# Fitting a nanobody to a ribbon-helix-helix protein

How does a binder grip a surface where charged, polar and greasy side chains sit close together? Burying a charge costs it the water around it, while nonpolar contacts need a close fit. This site, on a ribbon-helix-helix domain-containing protein from an unclassified Hyphomicrobium, poses both problems.

Target sequence: MLQQRSWREGVPSDGKRPTKRSVIIGKRRTSVIIEDVFWDGLKEMARRRRRTMNRVLLEIATTADEGQSLSSAIRVAVFLHFYDIARGHI

Starting nanobody: QVQLQESGGGLVQPGGSLRLSCAASGLTGSIILWSWYRQAPGKERELVATTAASNGRTQYADSVKGRFTISRDNAKNTVSLQMNSLKPEDTAVYYCNLDAGSGGRYYDYWGQGTQVTVSS

Folding the sequences together gives this model.
């Protein structure tokens, strides 16, 4: 039983794996691979700003650095949002 | 209280050019995004072009890339859309859209629309 469970238990237990998510940027459908914690953070950002997910994603995609993946831009935006909250900026 | 006023629409022959403009008045917050959308009869509204106020980066719909250019004038709180090499498929009502933030809240504003008709 340990042998069967140990290979599964060898997978990191950080609680999250990247998951493929369907998104709409403007009218273009695309996908992003991102961990649940960042996806949930994105939903919280949208809720706090009283915006739809699609509007927040349009901002993120448009302001991303040249060559930056959408997944990376989302993670950075989510981090900065909560960082600013922690500093009392918003 | 924020109002967006589009101008520059009209009738043009295929291959022609038009320049749309949109001016914001009453804005008290910070501009996040300017966008142009369009809606042809019987179709859903679609994004044409957007630009971010923070760094000036742009995105375009694939159908207009290389033909349309979005630009802004921060001193006048205006955005423009230069439309070149126009095609009948570009016929639509074009709407200016402004995404702005104030006091931790975000708002989007829409203009009334301006008709662009490309026909021989």
């Amino acid at each position: 039983m340990l042998q069967q469970r140990s290979w599964r238990e060898g997978v990191p237990s950080d609680g999250k794996r990247p998951t493929k998510r369907s998104v709409i940027i403007g009218k273009r459908r695309t996908s992003v691979i991102i961990e649940d914690v960042f996806w949930d953070g994105l939903k919280e950002m949208a809720r706090r700003r009283r915006r739809t997910m699609n509007r927040v994603l349009l901002e993120i995609a448009t302001t991303a650095d040249e060559g930056q993946s959408l997944s990376s831009a989302i993670r950075v935006a989510v981090f900065l949002h909560f960082y600013d909250i922690a500093r009392g900026h918003i | 209280q924020v109002q967006l006023q589009e101008s520059g629409g009209g009738l043009v022959q295929p291959g022609g050019s038009l320049r749309l403009s949109c001016a914001a008045s009453g804005l008290t917050g910070s501009i996040i995004l300017w966008s142009w959308y369009r809606q042809a009869p019987g179709k859903e509204r679609e994004l044409v072009a957007t630009t971010a106020a923070s760094n000036g980066r742009t995105q375009y719909a694939d159908s207009v890339k290389g033909r349309f250019t979005i630009s802004r004038d921060n001193a006048k709180n205006t955005v423009s859309l230069q439309m070149n090499s126009l095609k009948p498929e570009d016929t639509a009502v074009y709407y200016c859209n402004l995404d702005a933030g104030s006091g931790g809240r975000y708002y989007d504003y829409w203009g009334q629309g301006t008709q662009v008709t490309v026909s021989s």

Numbering runs sequentially along each chain, without an antibody scheme. All structures and binding effects here are model predictions, so experiments might show something different. Each variant is compared with the parent, the best design up to that point.

## 1. Positions 32 and 105

With tyrosine in place of Ile32 in CDR1 and lysine in place of Arg105 in CDR3, how well does this binder bind?

Prediction: Probably less well than before. Neither the starting design nor the variant docks reliably, so contacts cannot explain the drop. The parent stays.

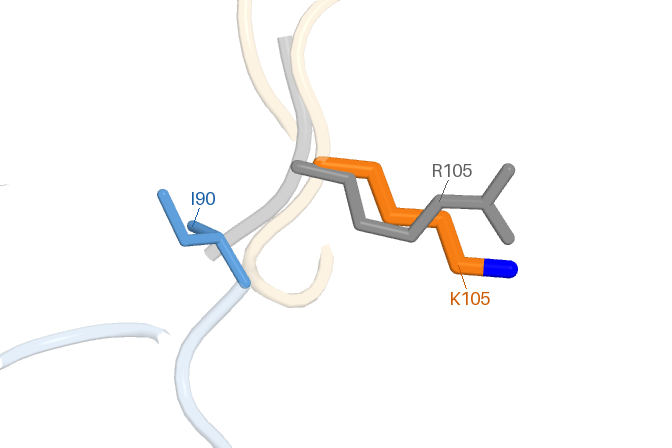
Lysine in place of Arg105 with target Ile90, the old binder overlaid on the new pose (old side chain gray, new orange, target blue). In every panel, a dashed line is a polar contact in that particular model; only those that persist from model to model count as bonds in the text.

## 2. Positions 54 and 100

Is binding worse or better with lysine in place of Ser54 in CDR2 and serine in place of Ala100 in CDR3?

Prediction: Worse. The binder's placement remains uncertain, leaving the cause unknown. Both edits are dropped.

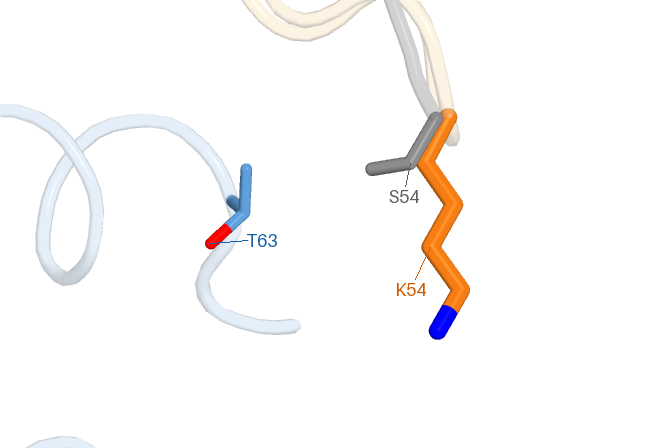
Lysine in place of Ser54, with target Thr63.

## 3. Position 58

If we put serine in place of Thr58 in CDR2, does the binder hold onto the target any differently?

Prediction: Yes, it holds on better, and this variant becomes the parent. A credible pose emerges, although Ser58 only grazes target Thr62. Removing a methyl group may help the loop settle, but so light a contact hardly explains the gain.

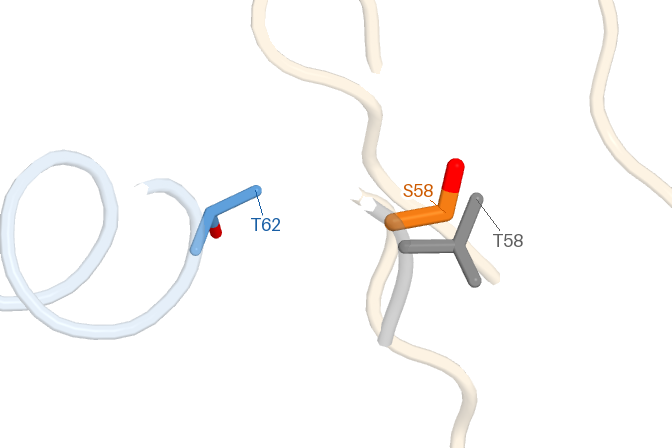
Serine in place of Thr58, with target Thr62.

## 4. Positions 35 and 55

With tyrosine in place of Ser35 in CDR1 and glycine in place of Asn55 in CDR2, how does the binder fare?

Prediction: It probably binds less well, so the parent stays. Unlike the serine, Tyr35 engages the target, hydrogen-bonding to Arg55 and resting against it and Leu58. However, glycine gives up the asparagine's hydrogen bond to the backbone of target Thr63, and binder Leu33 leaves target Leu58. Either edit could be responsible.

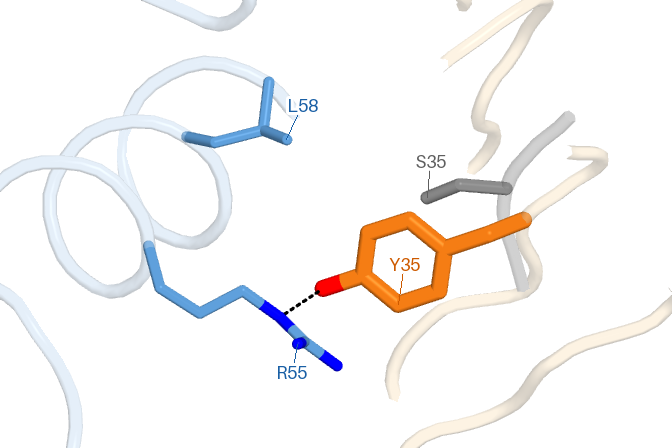
Tyrosine in place of Ser35, with target Arg55 and Leu58.

## 5. Position 35

Is binding worse or better with histidine in place of Ser35?

Prediction: Worse, and the edit is dropped. Serine has no lasting contact, and histidine merely brushes target Arg55 and Leu58. Despite new contacts elsewhere, binder Leu33 and Leu47 come off target Leu58, and binder Thr50 off target Thr62. The ring may disturb its neighbours' packing.

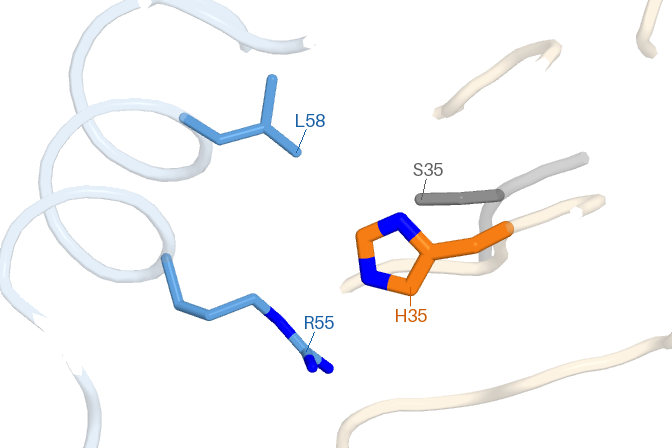
Histidine in place of Ser35, with target Arg55 and Leu58.

## 6. Positions 99 and 106

If CDR3 takes glutamate in place of Asp99 and phenylalanine in place of Tyr106, does the binder's hold change?

Prediction: Yes, it weakens greatly. In the parent, which stays, Asp99 forms a salt bridge with target Arg51, while Tyr106 lies against target Arg49 and Arg51 and makes a backbone hydrogen bond with Arg49. Lengthening the acid and removing the hydroxyl together leave no reliable pose.

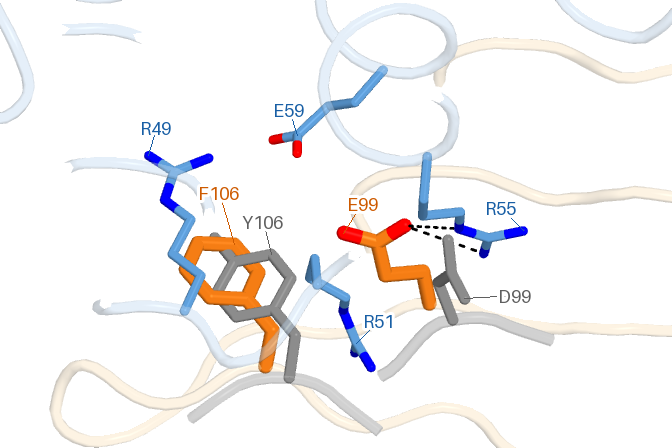
Glutamate in place of Asp99 and phenylalanine in place of Tyr106, with target Arg49, Arg51, Arg55 and Glu59.

## 7. Positions 57 and 106

With lysine in place of Arg57 in CDR2 and glutamate in place of Tyr106, how well does this binder bind?

Prediction: Probably better than before, and both edits carry forward. Lys57 keeps the salt bridge to target Asp65 but loses a hydrogen bond to the backbone of target Ala64. Glu106 trades a backbone hydrogen bond for a salt bridge with target Arg49, though it sits near the like charge of target Glu59. Framework residues Tyr37 and Arg45 also reach target Lys27. An acid plausibly suits this arginine cluster, but neither edit is tested alone.

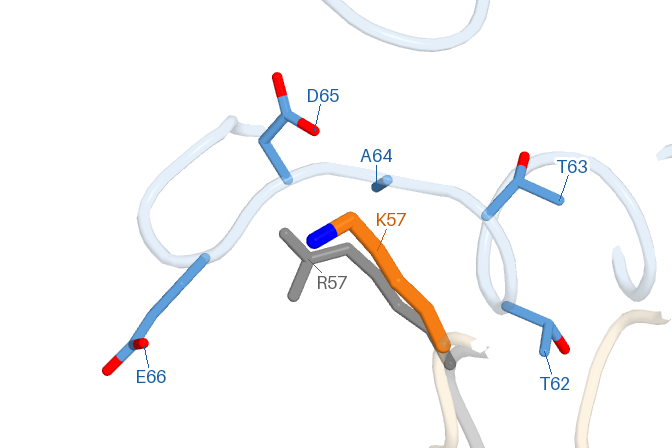
Lysine in place of Arg57, with target residues Thr62 to Glu66.

## 8. Positions 105 and 108

Is binding worse or better with phenylalanine in place of Arg105 and asparagine in place of Asp108, both in CDR3?

Prediction: Much worse, so the parent stays. Phenylalanine removes a positive charge near target Arg50 but scarcely meets that residue. Asp108 lies against target Arg51 and Arg55 with a salt bridge to Arg51, whereas neutral asparagine only skims Arg55. The lost charge pair is a likely, though unproven, cause.

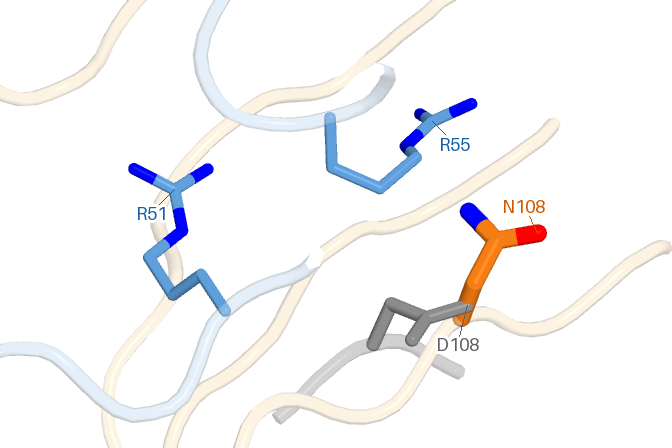
Asparagine in place of Asp108, with target Arg51 and Arg55.

## 9. Positions 33 and 106

If we put aspartate in place of Leu33 in CDR1 and aspartate in place of Glu106, is the hold any different?

Prediction: Yes, it is far weaker, and both edits are dropped. The variant has no dependable pose. Leu33 covers target Leu58, Glu59 and Thr62, where an acid would face a greasy side chain and a like charge. The shorter acid at 106 might also fall short of target Arg49.

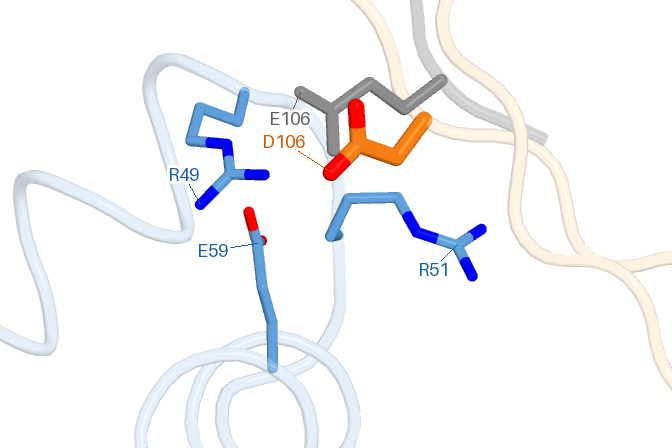
Aspartate in place of Glu106, overlaid on the parent's pose, with target Arg49, Arg51 and Glu59.

## 10. Positions 55 and 106

With arginine in place of Asn55 and tyrosine in place of Glu106, how well does this binder bind?

Prediction: Probably far less well, so the parent stays. The pose becomes uncertain. Arginine may be too long to copy the asparagine's hydrogen bond to target Thr63, and tyrosine cannot form the salt bridge with target Arg49. An earlier parent docks with Tyr106, so tyrosine alone may not explain this.

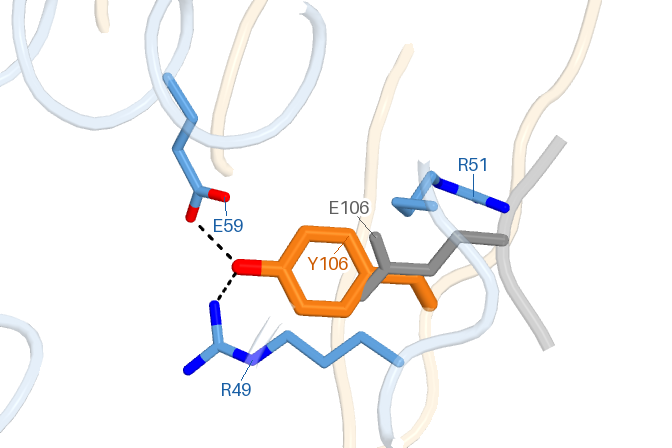
Tyrosine in place of Glu106, with target Arg49, Arg51 and Glu59.

## 11. Position 99

Is binding worse or better with glutamate in place of Asp99 as the only edit?

Prediction: Much worse, and the edit is dropped. In this parent, Asp99 pairs with both target Arg51 and Arg55. Glutamate has the same charge yet yields no trustworthy pose, suggesting that one extra carbon misplaces the carboxylate. That could also account for variant 6.

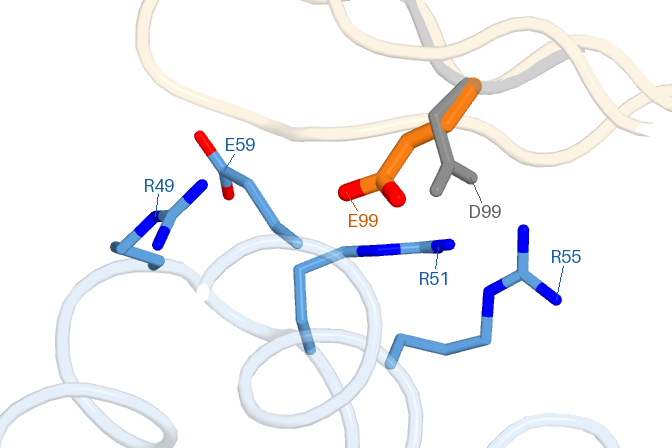
Glutamate in place of Asp99, overlaid on the parent's pose, with target Arg49, Arg51, Arg55 and Glu59.

## 12. Position 54

If we put aspartate in place of Ser54, does the binder hold on any differently?

Prediction: Yes, it loses much of its hold, so the parent stays. Serine makes only glancing contact with target Thr63, which does little to explain why the variant no longer docks convincingly. Considering also the lysine in variant 2, this turn may prefer a small, neutral residue.

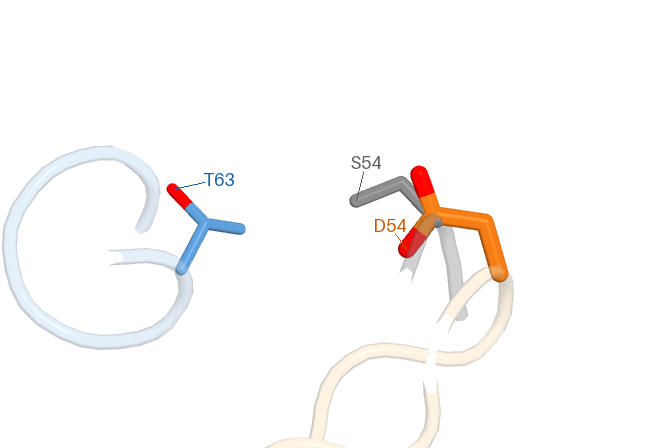
Aspartate in place of Ser54, overlaid on the parent's pose, with target Thr63.

## 13. Position 50

With proline in place of Thr50 in CDR2, how well does this binder bind?

Prediction: Probably better than before, making this the new parent. Threonine rests on target Thr62, and proline covers Leu58 as well. Binder Ala52 joins in on Thr62, binder Gln59 hydrogen-bonds to the target backbone at Thr62 and Ala64, and binder Leu33 leaves target Glu59. The compact, nonpolar ring seems to suit this helix face.

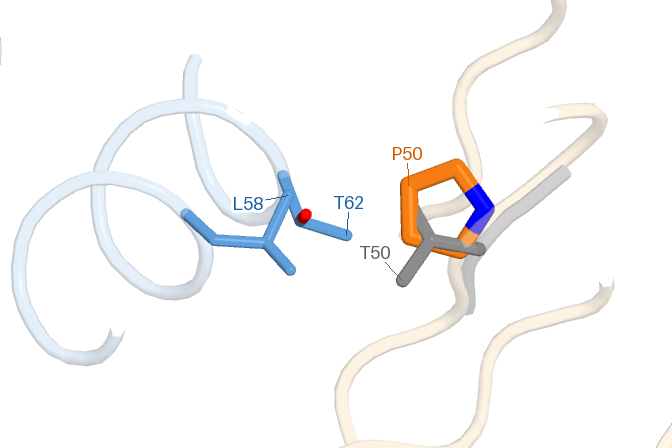
Proline in place of Thr50, with target Leu58 and Thr62.

## 14. Positions 57 and 106

Is binding worse or better with arginine in place of Lys57 and phenylalanine in place of Glu106?

Prediction: Much worse, and both edits are dropped. Arg57 preserves lysine's contacts with target Thr63 and Asp65, salt bridge included. Phe106 still lies against target Arg51 but forfeits glutamate's salt bridges to Arg49 and Arg51, making the missing acid the likelier cause.

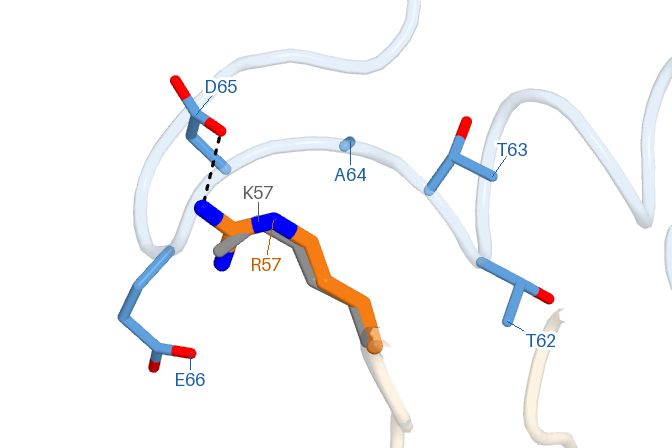
Arginine in place of Lys57, with target residues Thr62 to Glu66.

## 15. Position 35

If we put asparagine in place of Ser35, does the binder's hold change?

Prediction: Yes, it weakens, so the parent stays. Serine brushes target Leu58, and asparagine adds only a faint contact with target Arg55. Binder Leu33 regains target Glu59, but binder Gln59 loses its hydrogen bond to target Ala64. As with tyrosine and histidine, extra bulk may shift the surrounding fit.

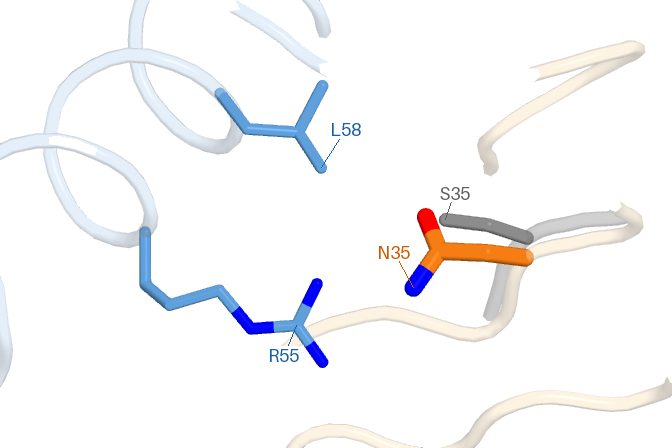
Asparagine in place of Ser35, with target Arg55 and Leu58.

## 16. Positions 58 and 106

With arginine in place of Ser58 and methionine in place of Glu106, how well does this binder bind?

Prediction: Probably far less well, and the parent stays. No reliable pose remains. Methionine cannot replace the salt bridges to target Arg49 and Arg51, and arginine adds bulk and charge where serine grazes target Thr62. Their effects cannot be separated.

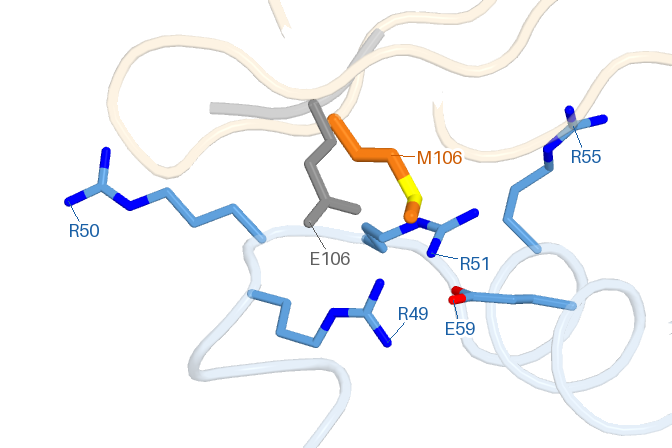
Methionine in place of Glu106, overlaid on the parent's pose, with target Arg49, Arg50, Arg51, Arg55 and Glu59.

## What does this target want from a binder?

The best design is variant 13, carrying Pro50, Lys57, Ser58 and Glu106. It is predicted to bind far better than the start, with moderate confidence in its interface.

Final sequence: QVQLQESGGGLVQPGGSLRLSCAASGLTGSIILWSWYRQAPGKERELVAPTAASNGKSQYADSVKGRFTISRDNAKNTVSLQMNSLKPEDTAVYYCNLDAGSGGREYDYWGQGTQVTVSS

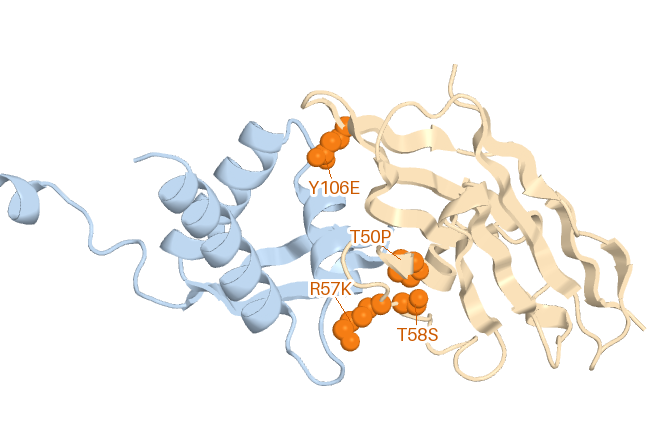
The final complex, with target pale blue, binder pale orange and side chains changed from the start as orange spheres.

The predictions favor CDR3 acids facing the target's arginines: Asp99 for Arg51 and Arg55, Glu106 for Arg49 and Arg51, and Asp108 beside Arg55. Length matters at 99, the only one of these positions tested alone.

They also favor compact nonpolar side chains, binder Leu33 and Pro50, over target Leu58 and Thr62. Binder Asn55 and Gln59 supply hydrogen bonds to the target backbone, Lys57 provides a positive partner for target Asp65, and framework residues lie against target Gly26 and Lys27.

Serine is favored at binder positions 35, 54 and 58. The edits to avoid are added bulk at 35, an acid at 54 and a longer acid at 99. On weaker evidence from paired edits, the predictions also discourage a charge at 33, replacing Asn55, and neutralizing 106 or 108.